# Interface mutations in a nanobody modelled against a DUF3126 protein

The target is a bacterial DUF3126 domain-containing protein.

Target sequence: MNADEIKKLDNYFKTIFQNSALQVKARPKKDDSCEVYIRDEFLGIIYRDEDEDELSYNFSMAILDVDLEN

Starting nanobody, numbered sequentially: QVQLVESGGGLVQAGGSLRLSCAASGSFLFALARGWYRQAPGKQRELVAVIRRLRRKTYADSVEGRSTISSDNAKNTVYLQLSSLKPEDTAVYYCNAYAFEEDGDPEAKEYWGQGTQVTVSS

Co-folded model of the target and the binder:
Amino acid sequence: MNADEIKKLDNYFKTIFQNSALQVKARPKKDDSCEVYIRDEFLGIIYRDEDEDELSYNFSMAILDVDLEN
Amino acid sequence: QVQLVESGGGLVQAGGSLRLSCAASGSFLFALARGWYRQAPGKQRELVAVIRRLRRKTYADSVEGRSTISSDNAKNTVYLQLSSLKPEDTAVYYCNAYAFEEDGDPEAKEYWGQGTQVTVSS
């Protein structure tokens, strides 16, 4: 993903979640995905989905069952 | 491909202490959980200790109060300090991680080390 694409996703995430602490960052070794953080905490990965020449983006956040127990 | 490598096992007298180390040979993008399991002969594998998000730690009842899990992110290493060792602590200790790879697919995967033998003699 290029810098403009990442910037657009960063702005979108901050807007839709209403939270300026969210950050979308380049993934150093992958060009088909990028990383999402809140402050310094990793949340998940945004990856491109180009099915039938239609561009979309998916956000994946893994959540462990034990993390739901507090 | 990321590999987990345990070290620090061996033979120890009851009442003694050990520090187990688990180093990752590659880079994780992010580890949701890193920890230790153990398996004694003829028994099921059991959790010993795990570090999770927000640096939350969970210990099995059998080692509570005599074990400490910690990590050194700069070295991609997780440690387990066991003290007041008992013969029932004799087992193969496995390093475990649930993590995203730095250059992998956008899904977290589970990783296991090959294990290190801990033998506690009376």

All structures and binding effects described here are computed predictions, not measurements.

## R52D, R56Y and G104Y

In the starting binder, R52 contacts target V66 and forms a salt bridge with D67, R56 grazes D67 and N70, and the G104 backbone hydrogen-bonds to target R27. Together, the mutations are predicted to diminish binding greatly. No reliable complex emerges. Aspartate may be repelled by target D67, although its effect is not isolated.

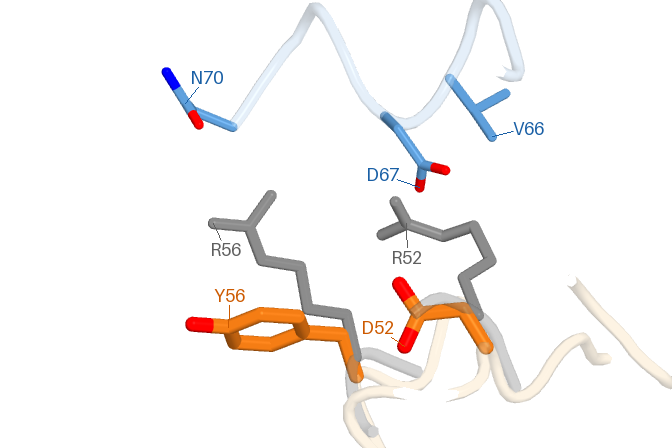
R52D and R56Y overlaid on the earlier pose near target V66, D67 and N70, with old side chains gray, new ones orange and target residues blue. Throughout, dashed lines are the polar contacts of just the one model drawn; the text goes by what most predictions agree on, which may be fewer bonds.

## F30H, Y98R and E102D

Binder F30 in CDR1 rests on target F42. In CDR3, Y98 lies against target L64, and E102 contacts target R27 and K29. This mutant comes out ahead in the prediction and becomes the current lead.

H30 keeps F42, reaches Y37 and hydrogen-bonds to E35. R98 retains L64 and adds a salt bridge to D65, while D102 forms one with R27. Matching the target's charges while preserving nonpolar contact plausibly outweighs the loss of backbone bonds from binder E101 and G104, but no single mutation can be credited.

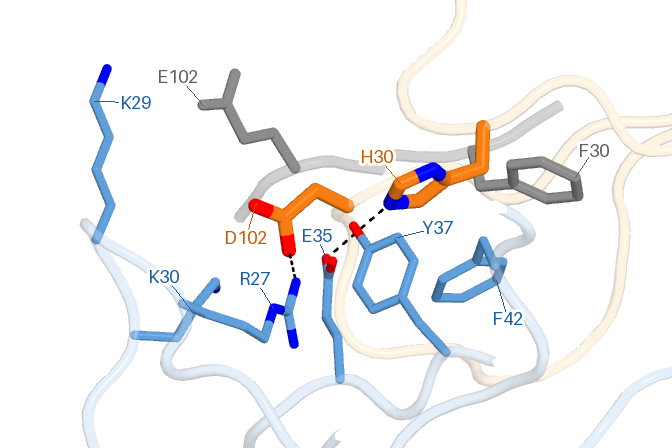
F30H and E102D beside target R27, K30, E35, Y37 and F42.

## L29R, L54V and R98K

Binder L29 brushes target R27 and E35, L54 contacts E41, and R98 bridges to D65. The mutant is a poorer predicted binder than the current lead. R29 gains a salt bridge with target E35, but K98 loses the one with D65 and V54 scarcely reaches E41. The shorter side chains may cost more than the new charge pair supplies.

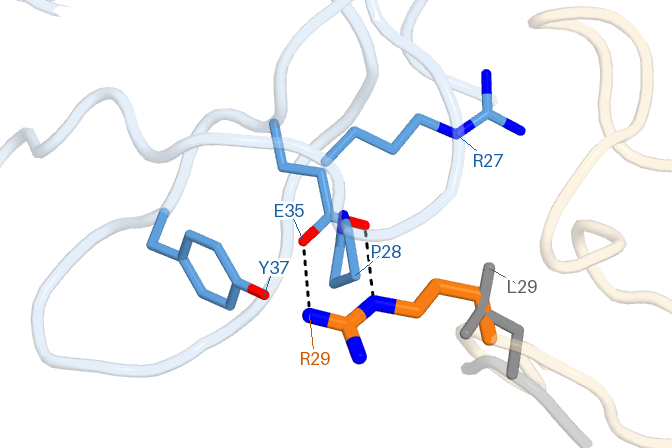
L29R near target R27, P28, E35 and Y37.

## L32F, A33L and R53Y

Binder L32 sits on target F42, and A33 skims L64 and V66. R53, in CDR2, bonds to the target's A62 backbone and pairs with D67. The calculation disfavors this combination. F32 shifts to A62 and L64, L33 finds no stable partner, and Y53 touches D67 without a complementary charge. Binder H30 also loses E35 and Y37, suggesting that the added bulk disturbs CDR1.

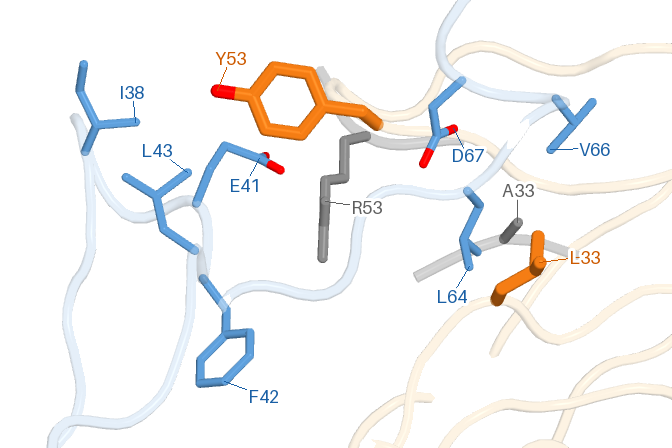
R53Y and A33L with target E41, F42, L64, V66 and D67.

## L32V, A33S, R52Q and D105S

Binder L32 covers target F42, and R52 now bonds to the backbones of target V66 and E69. Binder A33 and D105 touch the target only lightly. The mutant is expected to be a much weaker binder, and its placement is uncertain. Shortening L32 may remove useful nonpolar contact, but any of the four changes could contribute.

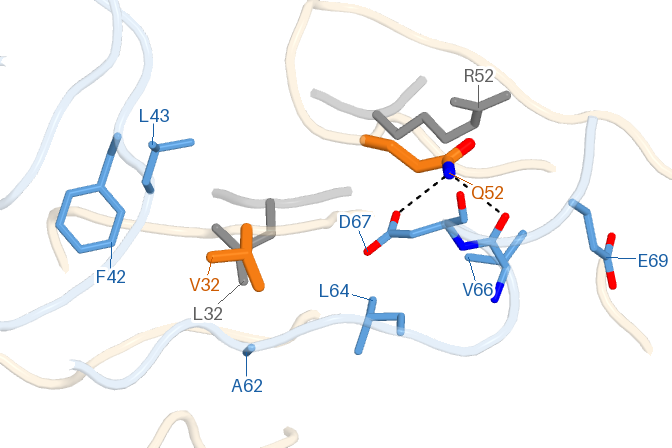
R52Q and L32V near target F42, L64, V66, D67 and E69.

## H30Y, L32T, R53K and R98E

Binder H30 and L32 meet around target F42, while R53 and R98 pair with target D67 and D65, respectively. This set falls far behind in the prediction. Without a dependable pose, new contacts cannot be assigned, though glutamate facing target D65 is a plausible liability.

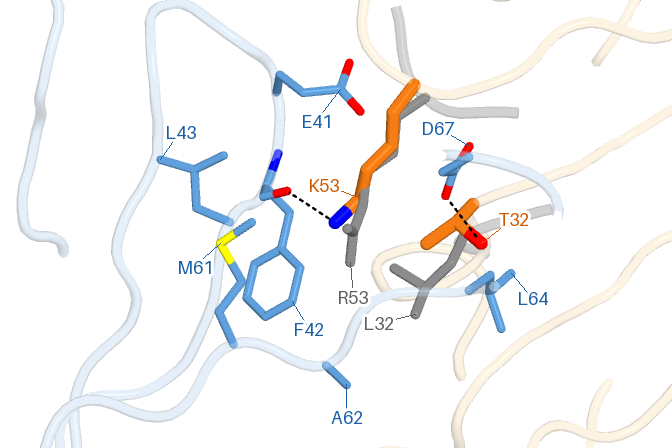
R53K and L32T beside target F42, A62, L64 and D67.

## R98Q, F100A and A108V

Within CDR3, R98 contacts target L64 and D65, F100 covers F42 and I45, and A108 grazes A62 and L64. These mutations are predicted to diminish binding. V108 settles against L64, but Q98 loses the salt bridge and A100 hardly reaches F42. Valine's extra surface apparently cannot offset losing both a charge pair and an aromatic ring.

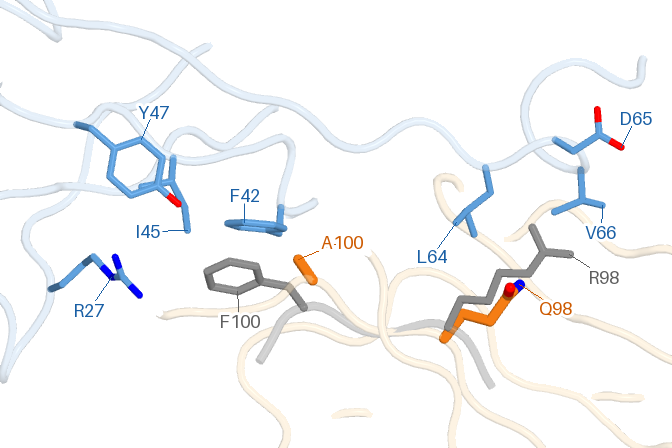
F100A and R98Q near target F42, I45, L64 and D65.

## L54I

Binder L54 lies against target E41 and hydrogen-bonds to it through the backbone. Isoleucine is disfavored by the calculation. Both interactions persist, and binder R56 gains a bond to target E69, so the contacts do not explain the result.

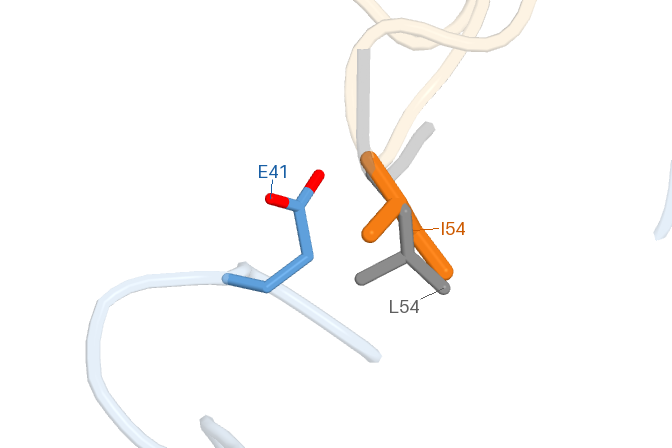
L54I beside target E41.

## R53L

Binder R53 bonds to the target's A62 backbone and forms a salt bridge with D67. The leucine mutant is a poorer predicted binder and has no well-defined pose. Leucine offers neither charge nor side-chain hydrogen-bond donors, which this site probably needs.

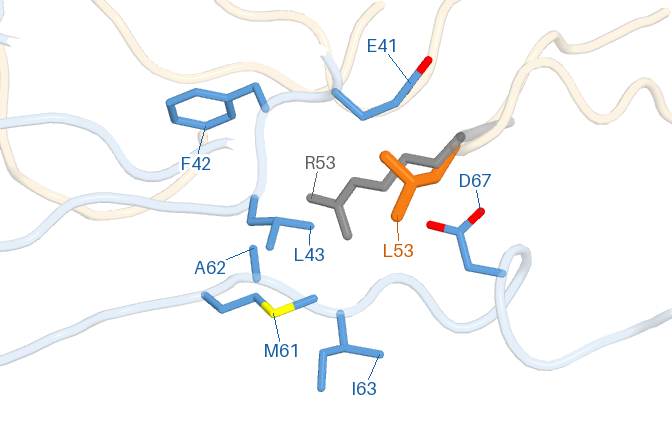
R53L among target E41, F42, L43, A62 and D67.

## L54G

This mutation removes the binder side chain that rests on target E41. It is predicted to diminish binding sharply, leaving no trustworthy complex. Glycine probably sacrifices packing and loosens CDR2. Given the isoleucine result, leucine's shape seems to matter as well as its size.

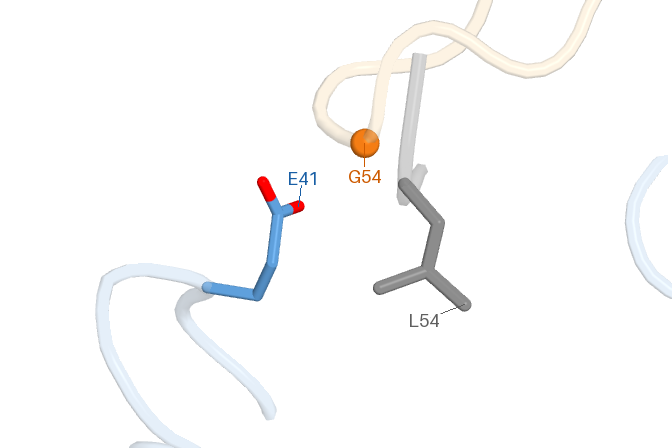
L54G overlaid on the earlier pose beside target E41.

## R52K

Binder R52 packs against target V66 and E69 and bonds to both backbones. Lysine is predicted to boost binding, and this mutant becomes the current lead. K52 preserves both bonds and the V66 packing, while binder T58 gains a bond to the target's N70 backbone. A slimmer side chain may let the target's C-terminal end settle more comfortably.

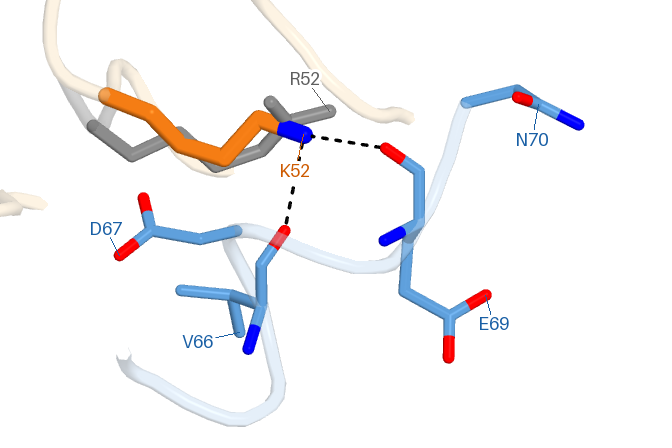
R52K near target V66, D67, E69 and N70.

## K52L, T58I and F100Q

Binder K52 and T58 bond to the target's C-terminal backbone, and F100 lies on target F42 and I45. The mutant comes out behind in the prediction. L52 and I58 lose those bonds but touch V66 and E69, respectively. Q100 still contacts F42 and I45 and adds bonds to the S60 and A62 backbones. A polar amide may suit this hydrophobic patch poorly, though the changes are not separated.

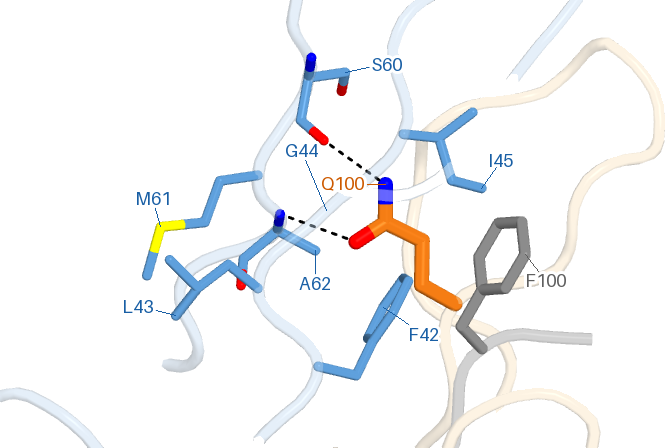
F100Q with target F42, I45, S60 and A62.

## K52L, G104P, P106G and A108V

Binder K52 contacts target V66 and E69. In CDR3, G104 has no persistent partner, P106 touches target Y47, and A108 brushes A62 and L64. This mutant is expected to be a stronger binder, and all four mutations enter the current lead.

L52 keeps only the V66 packing, suggesting that charge is dispensable here. Elsewhere, binder R53 gains a bond to the F42 backbone, L54 reaches I38, and R56 bonds to the D67 backbone. The altered CDR3 residues make little contact, so they may act through loop shape. Since K52L and A108V also occur in disfavored mutants, neither can claim the gain.

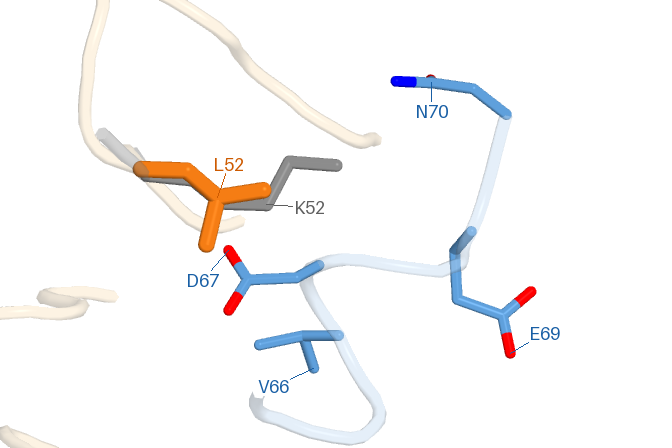
K52L beside target V66, D67, E69 and N70.

## H30W, F100K and D102Y

Binder H30 hydrogen-bonds to target E35, F100 covers F42 and I45, and D102 forms salt bridges with R27 and K30. The calculation strongly disfavors the mutant. W30 and Y102 pack broadly but give up the E35 bond and both salt bridges. K100 bonds to S60 and loses I45. Added bulk appears to be a poor substitute for matched chemistry.

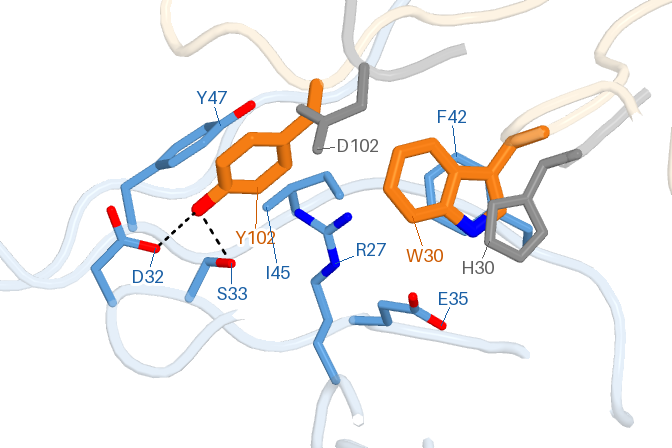
H30W and D102Y near target R27, S33, E35, F42 and I45.

## H30W, L32F, L54Y and R98Y

Binder H30 and L32 flank target F42, L54 contacts I38 and E41, and R98 pairs with D65. The mutant is a far poorer predicted binder and cannot be placed with confidence. The aromatic replacements may crowd the interface, and tyrosine cannot maintain the D65 salt bridge.

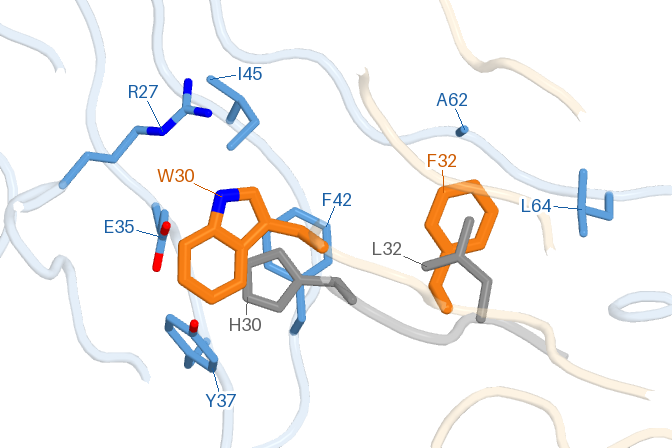
H30W and L32F with target E35, Y37, F42 and L64.

## F100Q

Binder F100, resting on target F42 and I45, is now changed alone. Glutamine comes out far behind in the prediction. It bonds to the target's S60 and A62 backbones but leaves F42 and I45, while binder L54 loses I38. Together with the other mutants at this position, this suggests that polar bonds cannot replace the ring's hydrophobic packing.

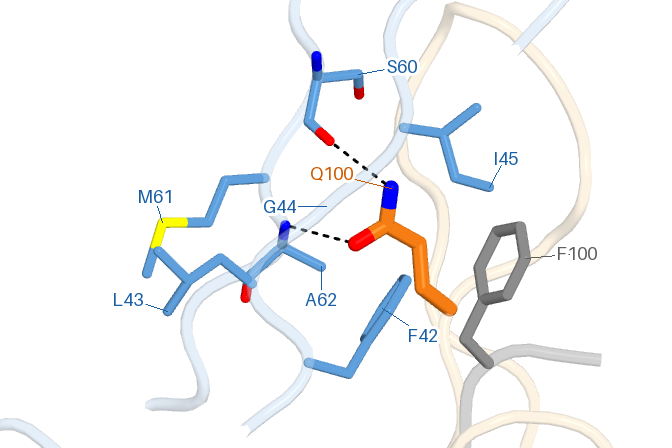
F100Q among target F42, I45, S60 and A62.

## The resulting design and the target's preferences

The best design carries F30H, R52L (by way of lysine), Y98R, E102D, G104P, P106G and A108V. It is predicted to bind much better than the starting nanobody, with moderate confidence in the modelled interface.

Final sequence: QVQLVESGGGLVQAGGSLRLSCAASGSFLHALARGWYRQAPGKQRELVAVILRLRRKTYADSVEGRSTISSDNAKNTVYLQLSSLKPEDTAVYYCNARAFEDDPDGEVKEYWGQGTQVTVSS

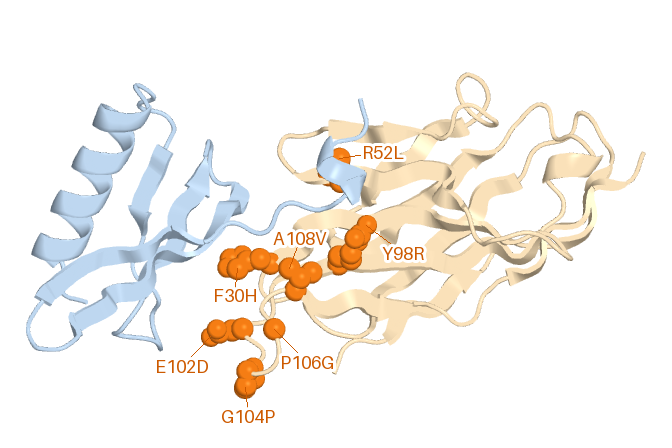
The final complex, with the target pale blue, the binder pale orange and side chains that differ from the start as orange spheres.

The predictions favor hydrophobic cover for target F42, I45 and L64, supplied by binder F100 and L32, and leucine at binder position 54 against target I38 and E41. They also favor R53, which bonds to the target backbone and pairs with D67. Single mutations support the choices at 53, 54 and 100. Position 52 is more permissive, accepting lysine or, in a suitable combination, leucine against target V66.

Around this core, evidence from combined mutations favors complementary polar groups: binder H30 for target E35, R98 for D65, and D102 for R27 and K30. The calculations argue against small or polar residues at 100, isoleucine or glycine at 54, and leucine at 53. More tentatively, they discourage acidic residues facing target D65 or D67 and larger aromatics at binder positions 30 and 32.